# Shaping an antibody against a Panacea domain protein

The target is an antitoxin SocA-like Panacea domain-containing protein from Actinomycetes; the sequence shown may be one domain of it. The site is mostly helical, mixes hydrophobic and polar side chains, and extends to the end of the chain.

Target sequence: MCNPSVHDVAAYLLQYFNHPITTMKLQKLAFFSQGWSLGLLDEPLFQEEFQAWRHGPVCYELYQRHRGQYFISDWRGNPDRLGAYQKRLIDGVLQNYGALSGSDLSELTHKQGTPWSTTRSERGLRDGAWADDVIDKGVMQSYFRQQLLNQNT

Starting antibody Fv: VH: EVQLVQSGAEVKKPGSSVKVSCKASGGTFTLYVDSWVRQAPGQGLEWMGVIVPQFGRTDYAQKFQGRVTITADESTSTAYMELSSLRSEDTAVYYCARLALFTVKKSQLYWGQGTLVTVSS VL: NFMLTQPHSVSESPGKTVTISCTRSSGDIENFGVQWYQQRPGSAPTTVIYRNSYRPSGVPDRFSGSIDSSSNSASLTISGLKTEDEADYYCQSRSDRIFAMVFGGGTKLTVL

Predicted structure:
């Protein structure tokens, strides 16, 4: 019935923290949540896409609401649109990634062979170049499945 | 740290069923898999199947399809393996094993102590 | 669908080095993690190597693991052999069936 959006996921993510987090951290936790859903559950959490911006993956729909902000503590969205399996997946992401800083999480997305780095390399983008190229969900799914198969983290 | 404790040895007659339990303690994993592996006397390790309790997903080796049922109770951190229509060749030590999923740190497989199931008339 | 092939047995003297091979019949071995398990008589298996080359806490550094993409194989190497190393050793890997485990046939290590 209800299709979750990235805003529903962002609202759920922020409920876990008892303090504001950086908007970079919110973006990256949403990215890993989507990636692990694609790799482990073979389906996206949400349809909104991530773009290969110069400083890491960014969901534009999240950016539109947080632009100009560095810290965020709440988000308009409905976590009840998330199914039980989706919440369990996000809880796993939070328990494994939630203690990392936004900078640490960003570093993970920049490693060789990641969806962000692959997308930028395939588009011939130099370091620091402006880009809004979409990170393909198929590229994300392949990467996160490979992490499960190799247990590379 | 992580300890998997299995239920005690069992002696069964052909045609009956056995249910082995595996209780985990000492670790905190949100997402994990519990696998079942058996070893007949003098033989190698043989994978039987797996459960991902958080998603209710099971997968069974073709050899055991239709005879094995793997279940879990997350509230007690316990997995169960039930093997039905037992035959003498099902005499083996049955092991459970646990692996944490998608951690930032690398993770190893932890093994239970084994449960001897003897099938004899 | 693939097989992992190990030698049936190997033997070597205390203090020496032994290598146990594990050859994958199909699919590139470097694309899947290889685990190694030690099983002493009457005991459950224990992990001595996971993800090709990592040692769990408590496993001596004389145990090492590697892969060789050209031969599509993994190796467990035990240096400075001790009599307590006498055991069965199994390699294990997986395929695109992501949680299924495939075991090698096992190698009996004798320390003479």

Every structure and binding effect here is a computer prediction rather than a measurement. Antibody residues carry H: for the heavy chain or L: for the light chain, while target residues have no prefix. Numbering runs sequentially along each chain. Each trial alters the working design, the best variant so far, and is compared with it.

## The hydrophobic patch around Leu40

Q: In trial 1, what does H:Phe55→Trp do in CDR-H2?

A: The modelled interaction gets weaker, so Phe stays. Its ring nestles against Leu40, Leu41, Tyr85 and Leu89. Trp loses Leu89 and a backbone hydrogen bond with Tyr85, while nearby H:Gln54 and H:Arg57 lose their hydrogen bonds to Arg88 and Leu40. The larger ring probably unsettles the loop.

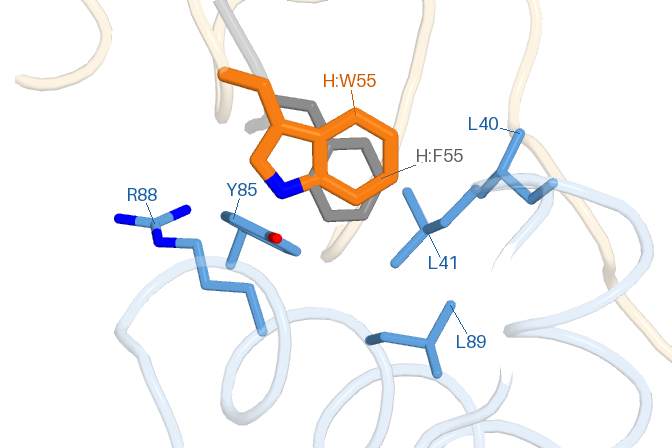
H:Phe55→Trp beside Leu40, Leu41, Tyr85, Arg88 and Leu89, with the old side chain gray, the new one orange and target residues blue. Each close-up shows one of several predicted models, with close polar atoms joined by dashes; the description keeps to bonds found in a majority of the models.

Q: How does trial 2, L:Phe99→Leu in CDR-L3, fare?

A: It is predicted to be harmful and is dropped. Phe rests on Leu40, whereas Leu leaves it and only grazes Leu148, suggesting that the ring's reach matters. A new salt bridge between H:Arg57 and Asp42 apparently fails to compensate.

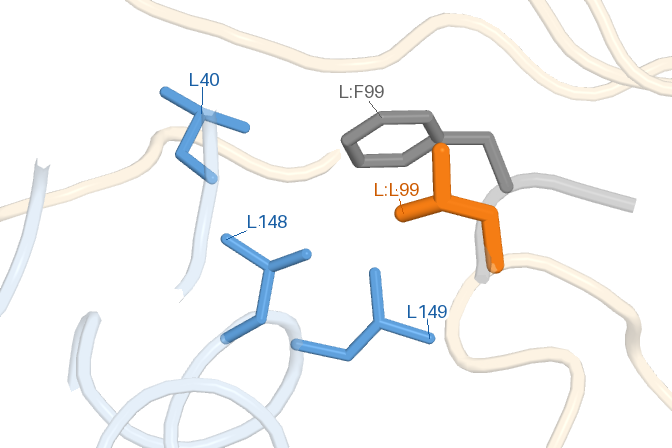
L:Phe99→Leu with Leu40, Leu148 and Leu149.

## Heavy-chain loops along Tyr85 to Asn96

Q: Trial 3 makes H:Lys105→Gln in CDR-H3. What follows?

A: The mutation is predicted to be harmless, but brings no clear gain and is not kept. Lys has no lasting target contact, and Gln merely brushes Asn96, so the charge seems dispensable.

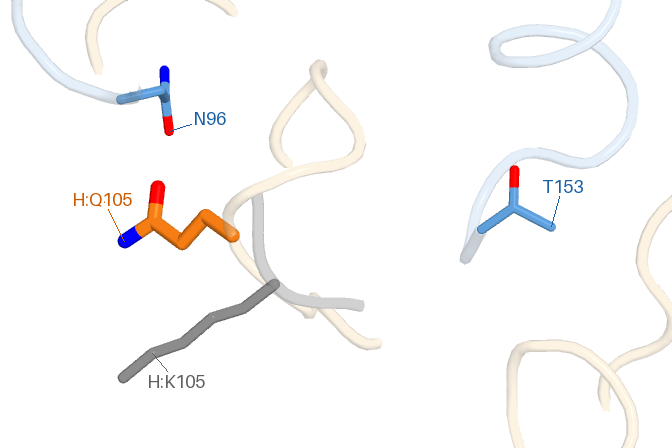
H:Lys105→Gln near Asn96 and Thr153.

Q: What about H:Phe55→Arg in trial 4?

A: The modelled interaction gets much weaker, and the mutation is rejected. The complex cannot be placed reliably, so new contacts are unknown. A likely cause is the cost of burying a charge among the leucines and tyrosine that surround Phe.

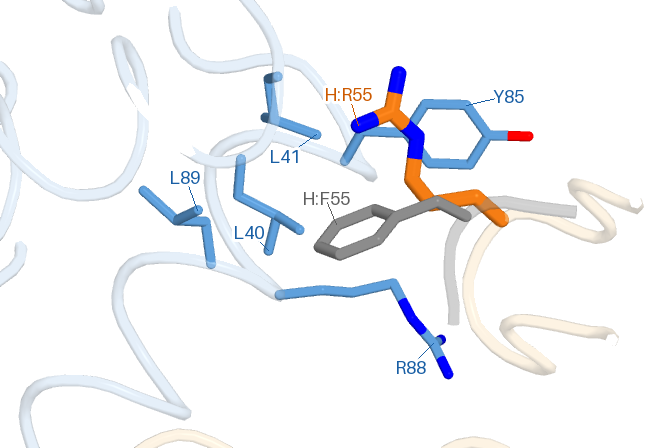
H:Phe55→Arg overlaid on the earlier design's pose, with Leu40, Leu41, Tyr85, Arg88 and Leu89.

Q: Trial 5 pairs H:Phe55→Arg with H:Thr103→Ser in CDR-H3. What happens?

A: The pair is predicted to be very harmful and is discarded. Again there is no trustworthy complex. Arg alone suffices for a large loss, so this reveals little about H:Thr103, which only skims Asn96 in the working design.

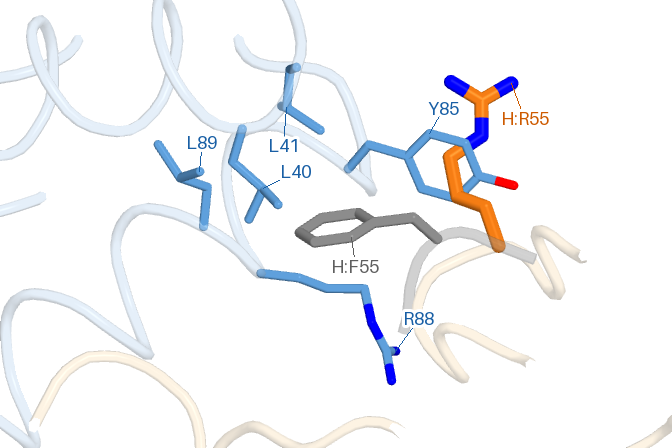
H:Phe55→Arg in the double mutant, overlaid on the earlier pose beside Leu40, Leu41, Tyr85, Arg88 and Leu89.

## Loops facing the target's tail

Q: What is the effect of trial 6, L:Glu30→Gly in CDR-L1?

A: Predicted binding stays about level, and Glu remains. Its faint contact with Asn150 becomes a backbone hydrogen bond with Gly, but H:Val104 loses its packing against Asn96. These changes may offset each other.

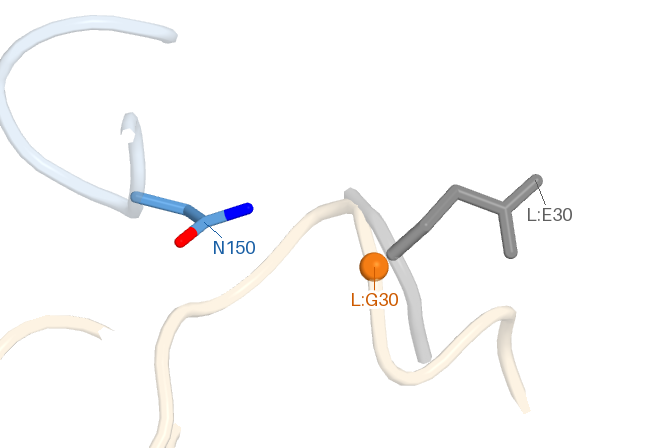
L:Glu30→Gly next to Asn150.

Q: And trial 7, H:Lys106→Asn in CDR-H3?

A: This too is predicted to be harmless, without earning a place in the working design. Lys just reaches Thr153, and Asn makes no consistent contact, so there is probably little to lose. H:Val104 again slips off Asn96.

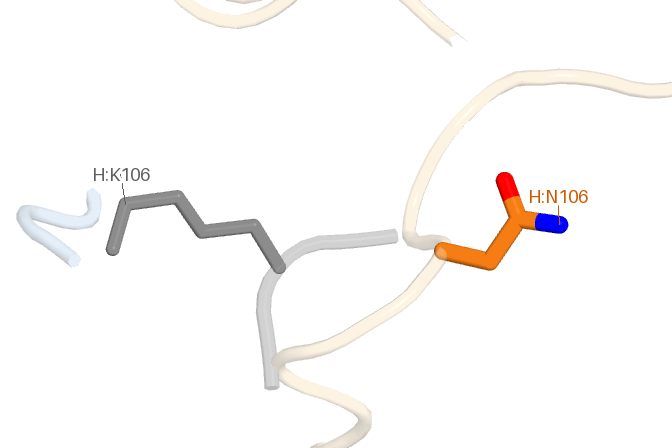
H:Lys106→Asn, with the old binder overlaid on the new pose and no target residue near enough to draw.

## The Tyr85 patch and the tail

Q: Trial 8 combines H:Phe55→Trp with L:Gly33→Asn in CDR-L1. How do they fare?

A: The modelled interaction gets much weaker, and neither is kept. L:Gly33 lies at the edge of Leu149 and Asn150, but the variant yields no dependable structure for comparison. Since Trp alone costs less, Asn appears to add harm in this combination, for reasons the contacts cannot show.

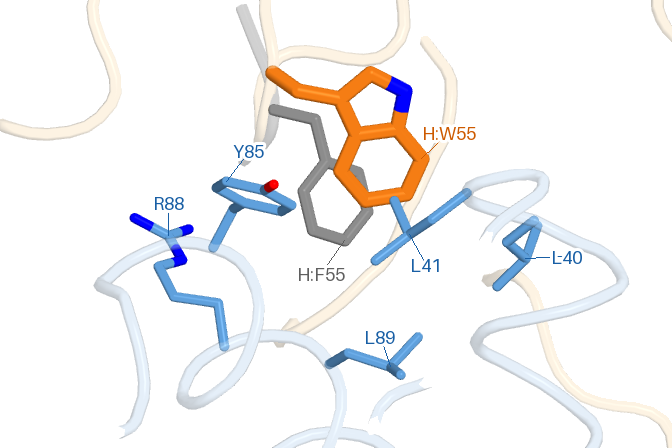
H:Phe55→Trp in the double mutant, with Leu40, Leu41, Tyr85, Arg88 and Leu89.

Q: What comes of trial 9, H:Ser107→Lys in CDR-H3 with L:Arg51→Asn in CDR-L2?

A: There is little change in predicted binding, so the working design stands. Ser has no regular partner, whereas Lys takes over the packing on Gln151 and Asn152 that L:Arg51 provided. The new Asn leans on Asn150 and hydrogen-bonds to Asn152. With packing lost at Asp91 and Asn96, this looks like an even trade.

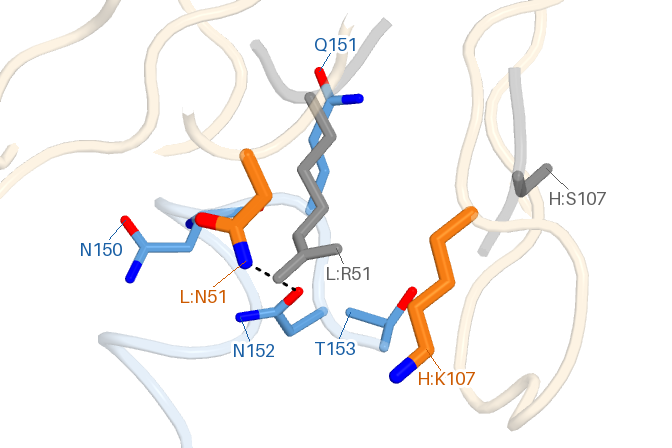
L:Arg51→Asn and H:Ser107→Lys around Asn150, Gln151, Asn152 and Thr153.

Q: Trial 10 joins H:Gly56→Asp in CDR-H2 with L:Ile98→Leu in CDR-L3. What results?

A: The modelled interaction gets stronger, and both mutations enter the working design. Asp, like Gly, only grazes Tyr85. Leu covers Arg145, Leu148 and Leu149 just as Ile does, and L:Gly33 gains a backbone hydrogen bond to Asn150. Leucine's different branching may suit this helix, but the contacts explain little, and neither mutation can be credited alone.

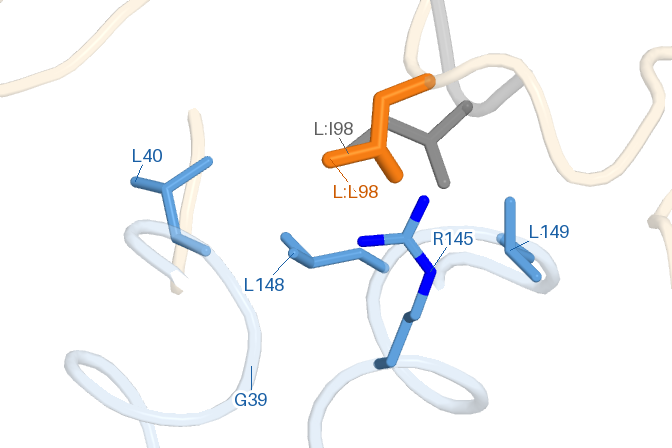
L:Ile98→Leu among Gly39, Leu40, Arg145, Leu148 and Leu149.

## CDR-H3 and its light-chain neighbours

Q: What does H:Phe102→Leu do in trial 11?

A: It is predicted to be helpful and is carried forward. In the working design, Phe sits against Trp36, Leu40, Leu89 and Val93; Leu sits against Trp36, Gly92 and Val93. A smaller hydrophobic side chain may settle more easily against the helix at Gly92. The gain comes despite H:Leu99 losing Gln151 and L:Phe32 losing its backbone hydrogen bond to Asn150.

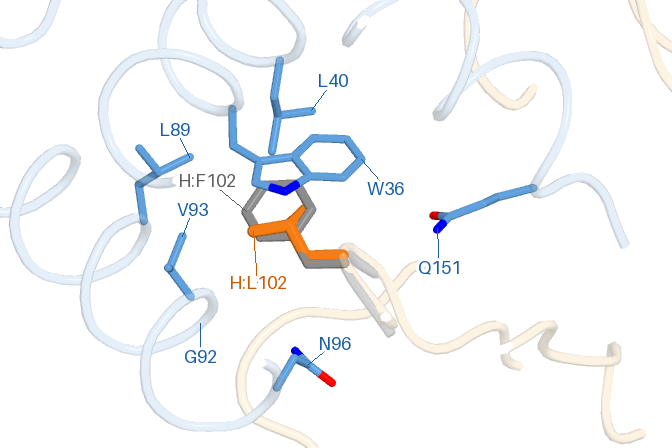
H:Phe102→Leu with surrounding residues including Trp36, Leu40, Leu89, Gly92 and Val93.

Q: Trial 12 introduces H:Leu101→His in CDR-H3 and L:Gln92→His in CDR-L3. What is the outcome?

A: Together they are predicted to be very harmful, and both are dropped. Beforehand, H:Leu101 forms a backbone hydrogen bond with Asn96 and L:Gln92 has no stable target contact; afterwards, no credible binding geometry emerges. The polar rings might disturb how the loops pack together, though the blame cannot be divided.

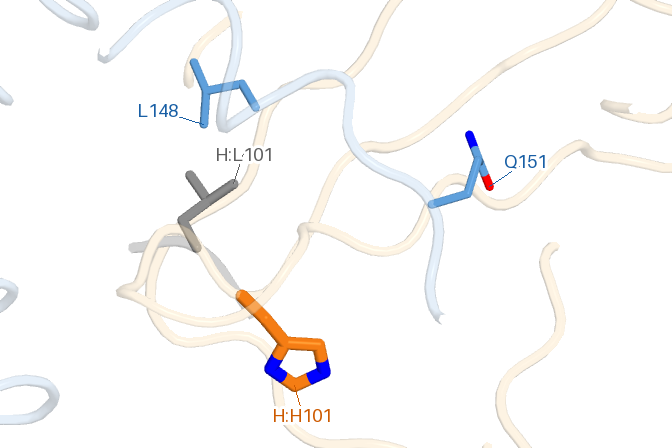
H:Leu101→His near Leu148 and Gln151.

Q: How about trial 13, L:Gly33→Arg with L:Gln92→Leu?

A: The modelled interaction is essentially unchanged, and the pair is not adopted. Arg replaces glycine's backbone hydrogen bond to Asn150 with packing, while Leu, like Gln, has no settled target partner. H:Thr30 gains a backbone hydrogen bond to Gln95 as L:Phe32 loses Leu149. The losses in trials 8 and 12 therefore seem not to reflect a strict need for Gly or Gln.

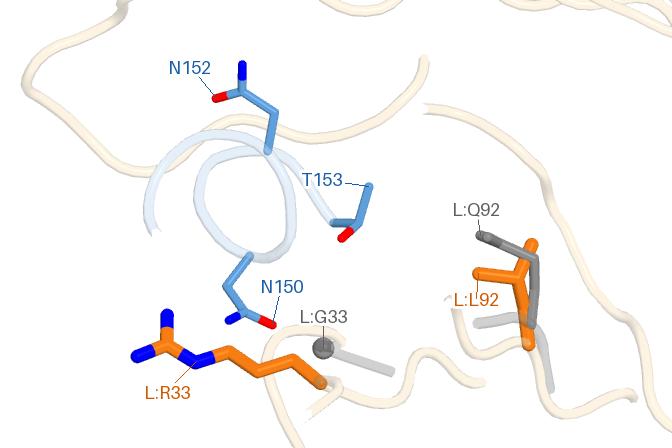
L:Gly33→Arg and L:Gln92→Leu with Asn150, Asn152 and Thr153.

Q: In trial 14, what does H:Lys106→Pro do?

A: The modelled interaction gets stronger, and Pro is kept. Lys has no persistent contact here, and Pro only brushes Gln151. Elsewhere, however, backbone hydrogen bonds appear from H:Thr28 and H:Thr30 to Gln95, and from H:Leu102 to Asn96. Proline restricts the backbone and may hold CDR-H3 in a useful shape. Asn made little difference in an earlier working design, so charge removal alone is a less likely explanation.

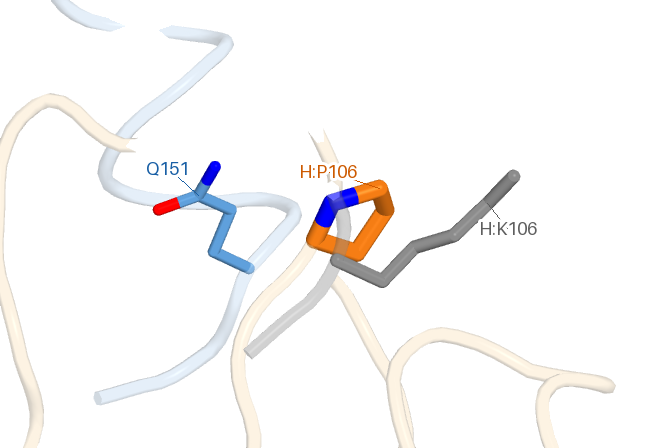
H:Lys106→Pro beside Gln151.

## The whole interface

The best design carries H:Gly56→Asp, H:Phe102→Leu, H:Lys106→Pro and L:Ile98→Leu. Its modelled interaction is much stronger than that of the start, and its interface is predicted with confidence.

Final sequence: VH: EVQLVQSGAEVKKPGSSVKVSCKASGGTFTLYVDSWVRQAPGQGLEWMGVIVPQFDRTDYAQKFQGRVTITADESTSTAYMELSSLRSEDTAVYYCARLALLTVKPSQLYWGQGTLVTVSS VL: NFMLTQPHSVSESPGKTVTISCTRSSGDIENFGVQWYQQRPGSAPTTVIYRNSYRPSGVPDRFSGSIDSSSNSASLTISGLKTEDEADYYCQSRSDRLFAMVFGGGTKLTVL

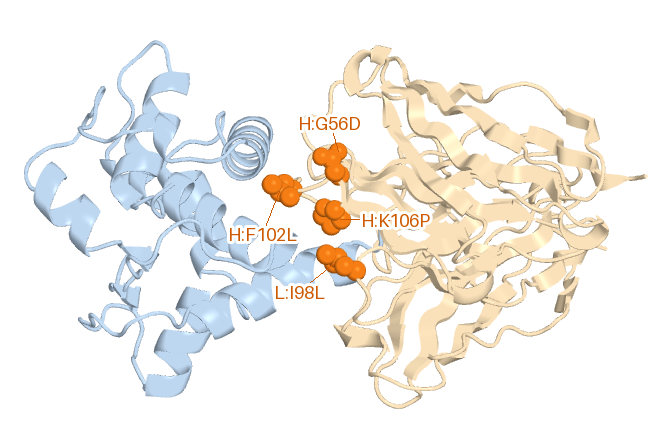
The final complex, with the target pale blue, the antibody pale orange and side chains that differ from the start as orange spheres.

The predictions favor hydrophobic side chains of well-matched size: Phe at H:55 against Leu40, Leu41, Tyr85 and Leu89, Phe at L:99 against Leu40, and the smaller Leu at H:102 against Trp36 and Gly92. In the final model, H:Val104 extends this packing to Tyr97, Leu100 and Leu108, and L:Leu98 covers Arg145, Leu148 and Leu149.

Around that core, the favored design offers hydrogen bonds, many involving backbone, to Arg88, Gln95, Asn96 and Asn150. H:Asp56, tested only alongside L:Leu98, ends up hydrogen-bonded to Tyr85. Pro is preferred at H:106, probably for loop shape, while swapping polar residues near the tail generally offers little.

The predictions argue against Trp and especially Arg at H:55, against Leu at L:99, against adding L:Asn33 to H:Trp55, and against paired histidines at H:101 and L:92.